# Side-chain changes in a nanobody directed at the toxin RelE

The starting design is a nanobody (VHH) that sets its three binding loops, CDR1 to CDR3, against a mostly helical face of the addiction module toxin RelE. Every structure and binding outcome described here comes from computation, and nothing has been measured.

Target sequence: MVTYNQTMRIIAKSRLKKYWETPGNEHLKSYLSEWYHFCEKQIWRTPQEVKDTLRNASIIASNRVIFNIKGNDYRIICAMDYPRLAMFIKFVGTHKEYDRVNASEVEND

Starting nanobody: EVQLLESGGGLVQPGGSLRLSCAASGFKFSDYAMSWVRQAPGKGPEWVSGIMVFLGETYYARSVKGRFTISRDNSKNTLYLQMNSLRAEDTAVYYCARHGYEIDDDDPFRTIDYRGQGTLVTVSS

Predicted structure:
């Protein structure tokens, strides 16, 4: 019996497409597409495996990973489901865009 | 406007070395994957090497692997190709190329959207 290894499923690429199709962001298409396909090829079953692969990633307590991209210029935030090898894109944007979203969420509580 | 200007070509003996440069302007260099392409006299274009943006991964055609090294300096907006152990079959015009998307594993030319005017490398005794 042939056993196939599952790699990461990323939900969803459309979040990245929406971001790079925003006026002024088209130049990011190559970078975000490369990130997406890089992650699709990984098998990450623990937060440590993410850090081992991408040293600049930040692991936070809600099973979330911040992928710091081009230093602090851009962030991709994913909710990780390690047992199912799935990651859910929750945010794509600049560091400043991230700060504004978090501040808005606090105000709307 | 996107501009790519290659330099560093010349005449070199077999076994010798050359370093090509490509000065980029008109776009944010660090955001784009880049390649070197060459075209020998009377032949079609051949992809030589590429460098990606996310992790800076580098790729090489089998014919040059181990002899050529692609690199970039984002602070100088410059792409490089270090060519060592040159052979007569490396004689070609070398072009710097920008990719609008990631470099395609099956057909690297598919995602090239701009190319420079080239620099001639002649490997001859």
């Amino acid at each position: 019996m042939v056993t196939y290894n599952q790699t990461m499923r990323i939900i969803a690429k459309s979040r990245l497409k929406k971001y790079w199709e925003t006026p002024g962001n088209e130049h990011l298409k190559s970078y975000l597409s490369e990130w997406y396909h890089f992650c699709e090829k990984q098998i990450w079953r623990t937060p440590q495996e993410v850090k081992d692969t991408l040293r600049n990633a930040s692991i936070i307590a809600s099973n979330r990973v911040i992928f710091n991209i081009k230093g602090n210029d851009y962030r991709i935030i994913c909710a990780m489901d390690y047992p199912r090898l799935a990651m859910f894109i929750k945010f794509v944007g600049t560091h400043k865009e991230y700060d504004r979203v978090n501040a808005s969420e606090v105000e709307n509580d | 406007e996107v501009q790519l200007l290659e330099s560093g070509g010349g005449l070199v003996q077999p076994g010798g070395s050359l370093r090509l440069s490509c000065a980029a302007s008109g776009f944010k260099f660090s955001d784009y994957a880049m390649s070197w392409v060459r075209q020998a006299p009377g032949k079609g274009p051949e992809w030589v090497s590429g460098i990606m943006v996310f992790l800076g991964e580098t790729y090489y055609a089998r014919s040059v692997k181990g002899r050529f090294t692609i690199s970039r300096d984002n602070s100088k907006n410059t792409l490089y190709l270090q060519m060592n152990s040159l052979r007569a079959e490396d004689t070609a015009v070398y072009y710097c190329a920008r990719h609008g998307y990631e470099i395609d594993d099956d057909d690297p030319f598919r995602t090239i959207d701009y190319r420079g005017q080239g620099t001639l490398v002649t490997v001859s005794s």

Residues are numbered sequentially along each chain, without an antibody numbering scheme.

CDR2 supplies a hydrophobic cluster. Its M52 lies against target E34, and its V53 against target S30 and Y31. Binder F54 nestles among target Y31, E34, W35, F38 and L54, with binder L55 sharing the last two. The backbones of V53 and F54 also hydrogen-bond to target E34.

In CDR1, D31 rests on target H27 and forms a salt bridge with target K70. In CDR3, Y101 leans on and hydrogen-bonds to target K29, while E102 lies along target S33, E34 and H37. Each design below is compared with its parent, the best design up to that point.

## E102D

Shortening binder E102 to aspartate is predicted to strengthen binding greatly. The glutamate hydrogen-bonds to target H37 and the backbone of target E34, whereas the aspartate only grazes target K29 and H37. Elsewhere, binder V53 gains contact with target E34, and binder Y101 trades its packing against target K29 for S30 and S33. The shorter acid may let its neighbours settle closer to the helix. This design becomes the parent.

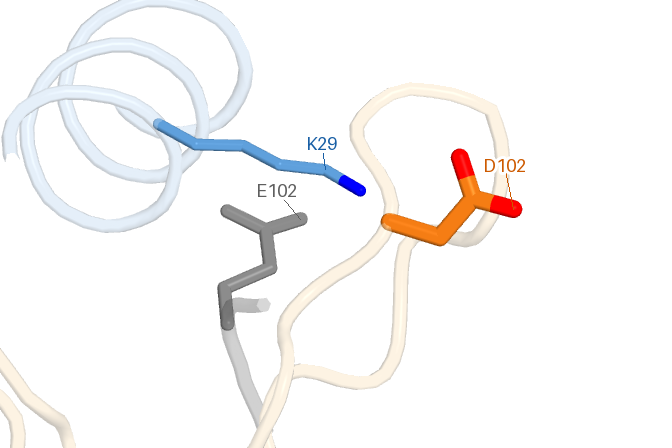
E102D near target K29, with the old binder laid onto the new pose; the old side chain is gray, the new one orange and target residues blue. Dashes in these pictures mark polar contacts in a single prediction; the description keeps to bonds found in a majority of the models.

## F54I

With F54I in CDR2, predicted binding is essentially unchanged. Isoleucine still meets target Y31, E34, W35 and F38, although the loop loses contact with target L54 and a backbone hydrogen bond to target Y31. New hydrogen bonds from the CDR3 backbone to target S33 may compensate. An aromatic ring seems dispensable here, but the parent keeps F54.

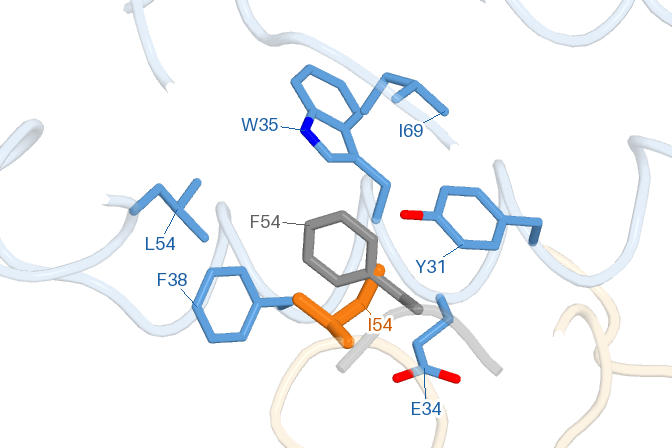
F54I among target Y31, E34, W35, F38, L54 and I69.

## E57Q and I103R

The design combining E57Q and I103R is far less likely to bind, by the model. In the parent, binder E57 only brushes target F38, while binder I103 fits against target K13, L16, K17, W20, S33 and Y36. The variant cannot be placed reliably on the target. Forcing a charged arginine into a partly hydrophobic site flanked by lysines is a plausible cause, but neither change is tested alone. Both are dropped.

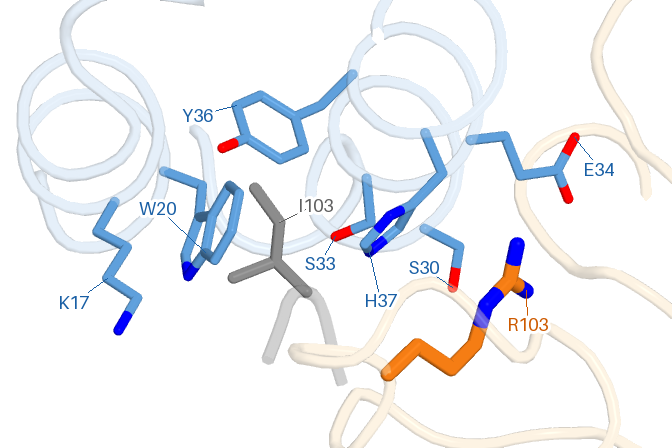
I103R laid onto the earlier design's pose, beside target K17, W20, S30, S33, E34, Y36 and H37.

## D102W

Tryptophan in place of binder D102 is predicted to weaken binding sharply. The light contacts with target K29 and H37 give way to an equally light one with E34. Binder Y101 shifts from target S30 and E34 toward K29, and binder F54 loses its packing against target Y31. Since aspartate outperforms both glutamate and tryptophan, this position probably suits a short side chain. D102 stays.

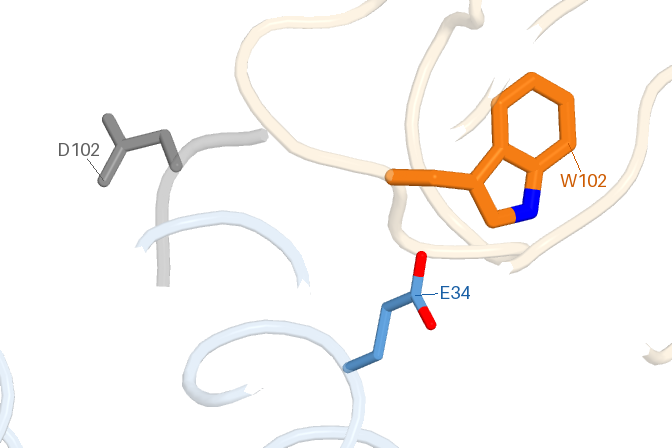
D102W near target E34, with the old binder laid onto the new pose.

## Y101F

Y101F, which removes a hydroxyl from CDR3, leaves the design about level by the score. The ring still lies against target S33, E34 and H37, though no longer S30, and the backbone of binder D105 gains a hydrogen bond to target H37. The hydroxyl appears to add little in this parent, which retains its tyrosine.

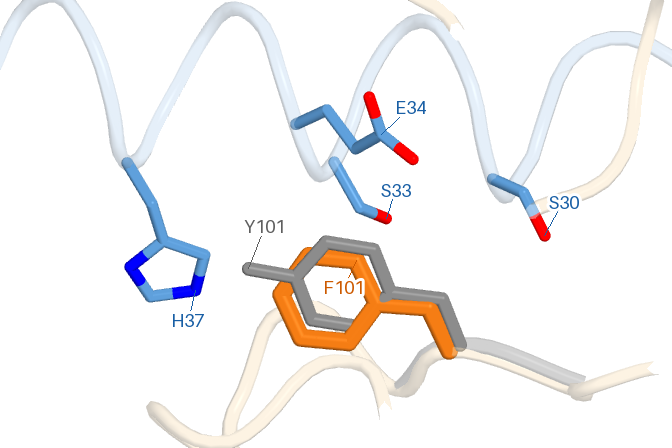
Y101F beside target S30, S33, E34 and H37.

## Y101W

Enlarging binder Y101 to tryptophan reduces predicted binding. Like phenylalanine, it keeps target S33, E34 and H37 and gives up S30, so the contacts do not explain why it fares worse. The change is not kept.

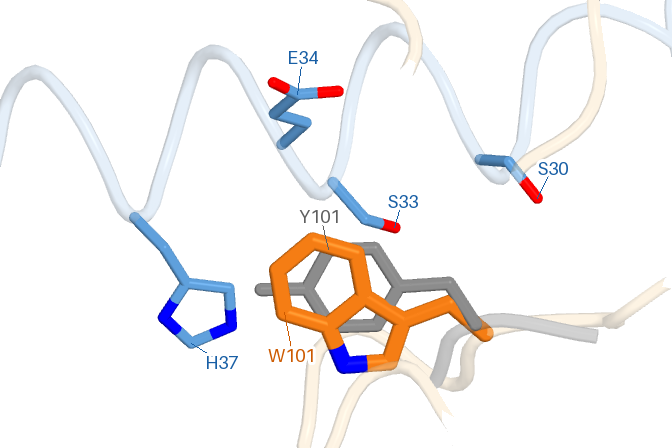
Y101W beside target S30, S33, E34 and H37.

## D104S

The design carrying D104S in CDR3 is predicted to bind more weakly. The aspartate forms salt bridges with target K13 and K17, while the neutral serine finds no lasting partner. Binder I103 also loses contact with target K17, suggesting that charge pairing helps hold this stretch of the loop in place. The parent keeps D104.

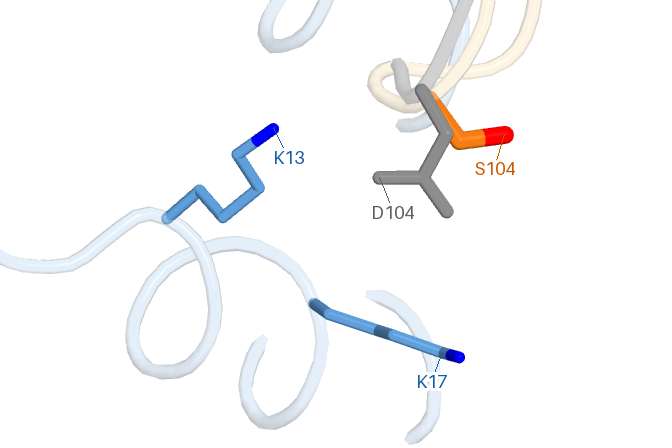
D104S with target K13 and K17.

## M52L and G100D

Together, M52L in CDR2 and G100D in CDR3 improve predicted binding. Leucine rests on target E34 as methionine does, and the aspartate skims target K29 and S30, where glycine has no stable contact. Next door, binder Y101 gives up packing against target S30 and E34, reaches W20 and K29, and hydrogen-bonds to K13, a lysine that binder I103 releases. This new seating of the tyrosine may explain the gain, though it cannot be assigned to either change alone. Both pass into the new parent.

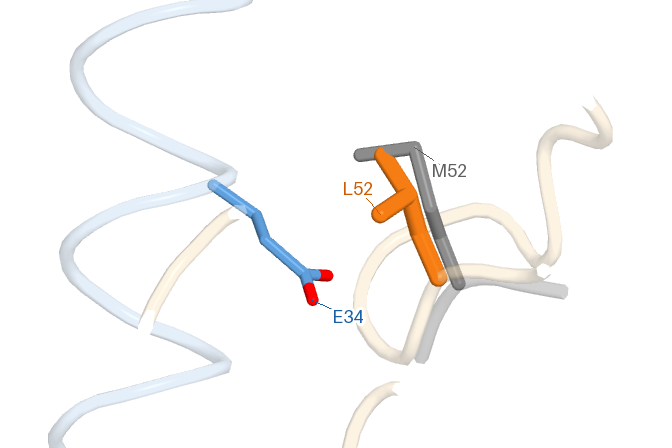
M52L against target E34.

## E57I

With isoleucine replacing binder E57, the design is predicted to bind more tightly. The glutamate hardly reaches target F38, but isoleucine sits against the ring, and a nonpolar side chain is probably the better match for that surface. Binder D105 also gains a salt bridge with target K41, while binder F54 loses contact with target L54. E57I is carried forward.

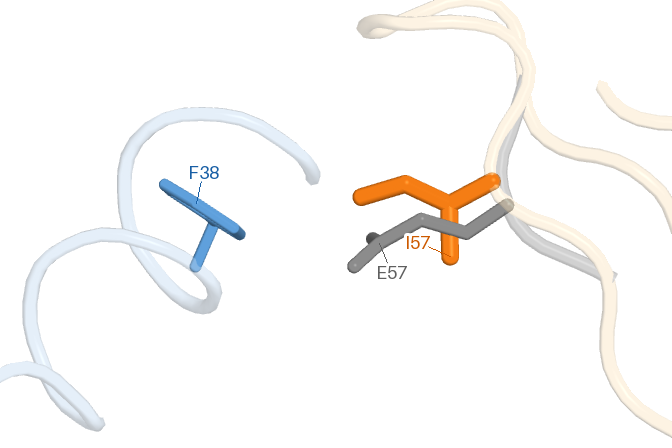
E57I beside target F38.

## Y101V

Valine at binder position 101 is far inferior by the score. In this parent, the tyrosine spans target W20, K29, S33 and H37, hydrogen-bonds to target K13, and bonds through its backbone to target S30. Valine retains only K29, and the backbone of binder D102 loses its hydrogen bond to target S33. A small branched side chain seems unable to cover the same ground, and Y101 stays.

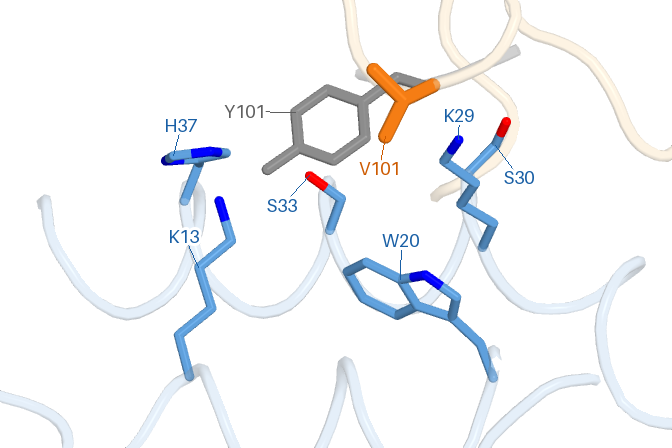
Y101V among target K13, W20, K29, S30, S33 and H37.

## A33V and D100S

Pairing A33V in CDR1 with D100S in CDR3 greatly reduces predicted binding. Valine, like alanine, only grazes target S30 and E34, and serine loses the aspartate's faint contact with target K29 and S30. Binder Y101 lets go of target K13 and W20, and binder D102 loses its backbone bond to target S33, although CDR1 and CDR2 pick up contacts. D100 may therefore help position the tyrosine, but A33V could also be responsible. Neither change is kept.

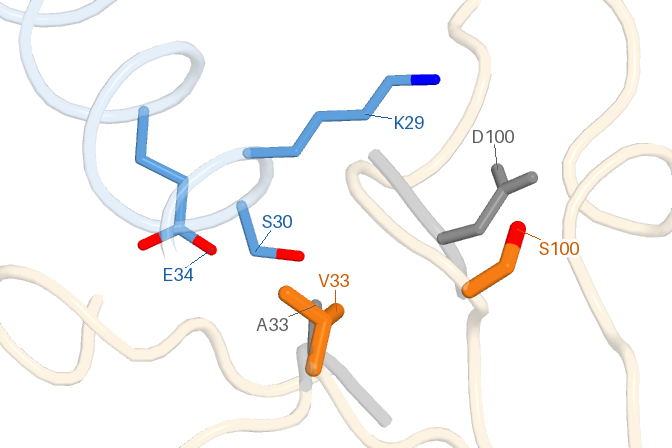
A33V and D100S near target K29, S30 and E34.

## Y32Q and Y101T

Changing binder Y32 to glutamine and Y101 to threonine is predicted to weaken binding severely. Position 32 stays in marginal contact with target S30. Threonine replaces the broad contacts of Y101 with a hydrogen bond to target S33, while binder D102 loses its own bond to that serine and binder L55 leaves target F38. The resemblance to Y101V points to the missing ring at 101, without excluding Y32Q. The parent stands.

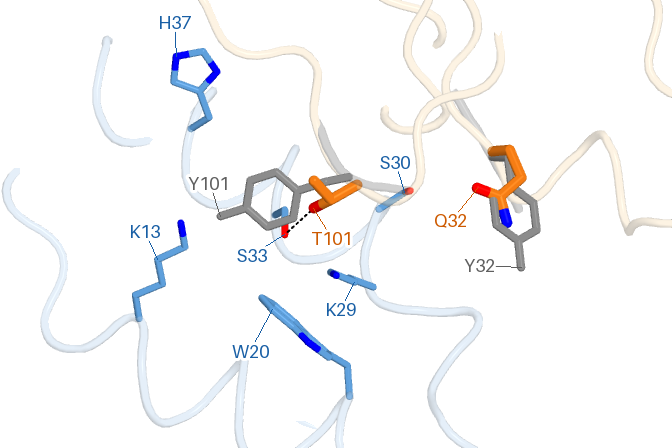
Y101T and Y32Q with target K13, W20, K29, S30, S33 and H37.

## V53E

V53E in CDR2 makes binding much less likely, by the model. Valine lies against target Y31 and E34, with its backbone hydrogen-bonded to E34. Glutamate instead forms salt bridges with target R15 and K90, outside the parent's site. An acid is probably unwelcome beside target E34, and the new partners suggest a displaced binder, so fresh salt bridges need not signal progress. V53 is retained.

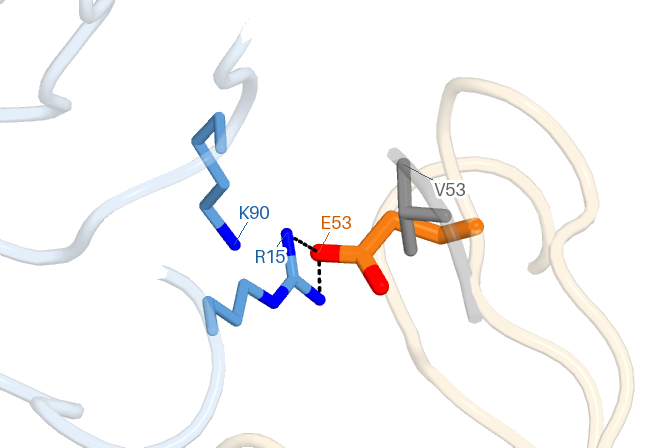
V53E with target R15 and K90, the old binder laid onto the new pose.

## L55W

The design with tryptophan for binder L55 is far inferior by the score. Leucine rests on target F38, while the variant has no dependable docked arrangement from which to read contacts. The large ring may not fit beside the rest of CDR2. The parent keeps L55.

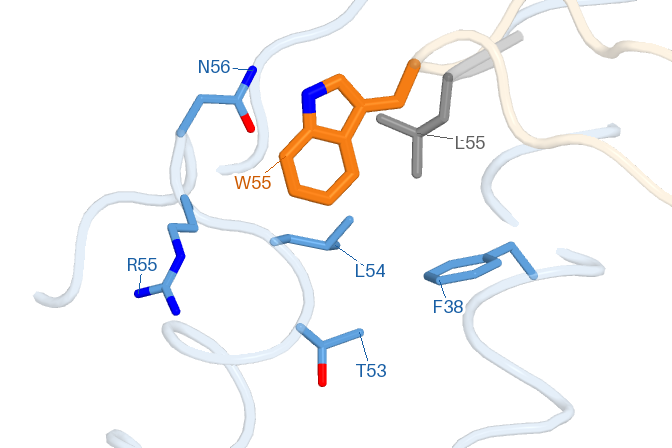
L55W near target F38, T53, L54, R55 and N56.

## S30Y

Replacing the binder's own S30 with tyrosine greatly reduces predicted binding. The serine has no persistent contact, whereas the tyrosine hydrogen-bonds through its backbone to target Y31. Binder V53 gains contact with target S30, but binder F54 loses its packing against target Y31. A disturbance of CDR2 is possible, though these modest shifts do not explain so large a drop. The change is discarded.

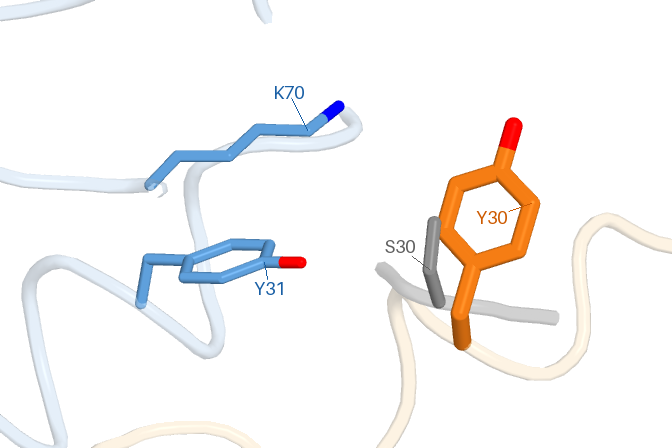
Binder S30Y near target Y31 and K70.

## D31H and F54W

With D31H in CDR1 and F54W in CDR2, the design is predicted to bind far more weakly. Histidine stays against target H27 but loses the salt bridge to target K70. Tryptophan keeps the phenylalanine's contacts, adds target L54 and I69, and hydrogen-bonds to the backbone of target N68. The lost charge pair may outweigh these additions, or the bulkier ring may carry its own cost. Neither change is isolated, and both are dropped.

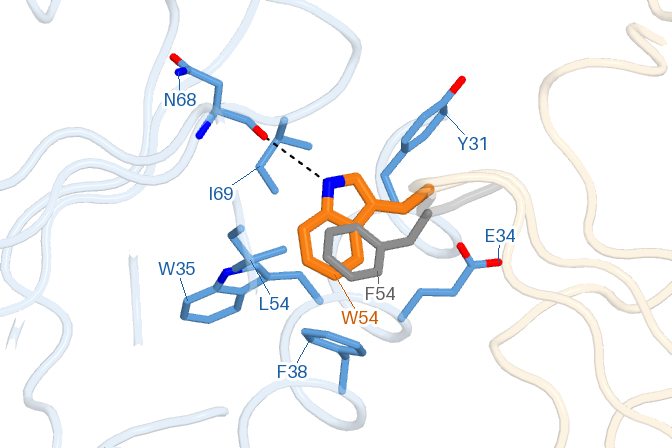
F54W among target Y31, E34, W35, F38, L54, N68 and I69.

## The final design and what RelE asks of a binder

The best design overall carries M52L, E57I, G100D and E102D. It is predicted to bind far more tightly than the start, and its interface is modelled with confidence.

Final nanobody: EVQLLESGGGLVQPGGSLRLSCAASGFKFSDYAMSWVRQAPGKGPEWVSGILVFLGITYYARSVKGRFTISRDNSKNTLYLQMNSLRAEDTAVYYCARHDYDIDDDDPFRTIDYRGQGTLVTVSS

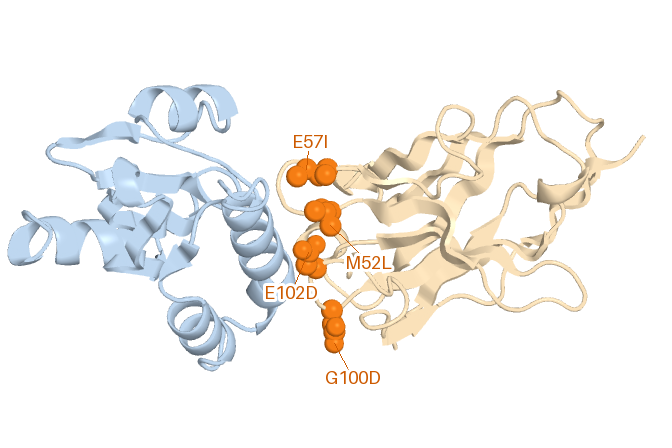
The final complex, with the target pale blue, the binder pale orange and side chains that differ from the start as orange spheres.

In CDR2, the predictions favor medium-sized hydrophobic side chains. Binder L52, V53, F54, L55 and I57 together cover target Y31, E34, W35 and F38, while the loop's backbone hydrogen-bonds to target E34. Isoleucine serves about as well at 54 in the parent where it is tried.

In CDR3, they favor a short acid at 102 and a single aromatic ring at 101, where tyrosine reaches target K13 and W20 once L52 and D100 are both present. Hydrophobic I103 looks worth keeping, though the evidence comes from a paired change. Around this core, binder acids meet target lysines: D31 with K70, D104 with K13 and K17, and D105 with K41. Of these, only D104 is tested alone.

The predictions argue against an acid at binder position 53, tryptophan at 55, 101 or 102, tyrosine at 30, a small side chain at 101, and loss of the charge at 104.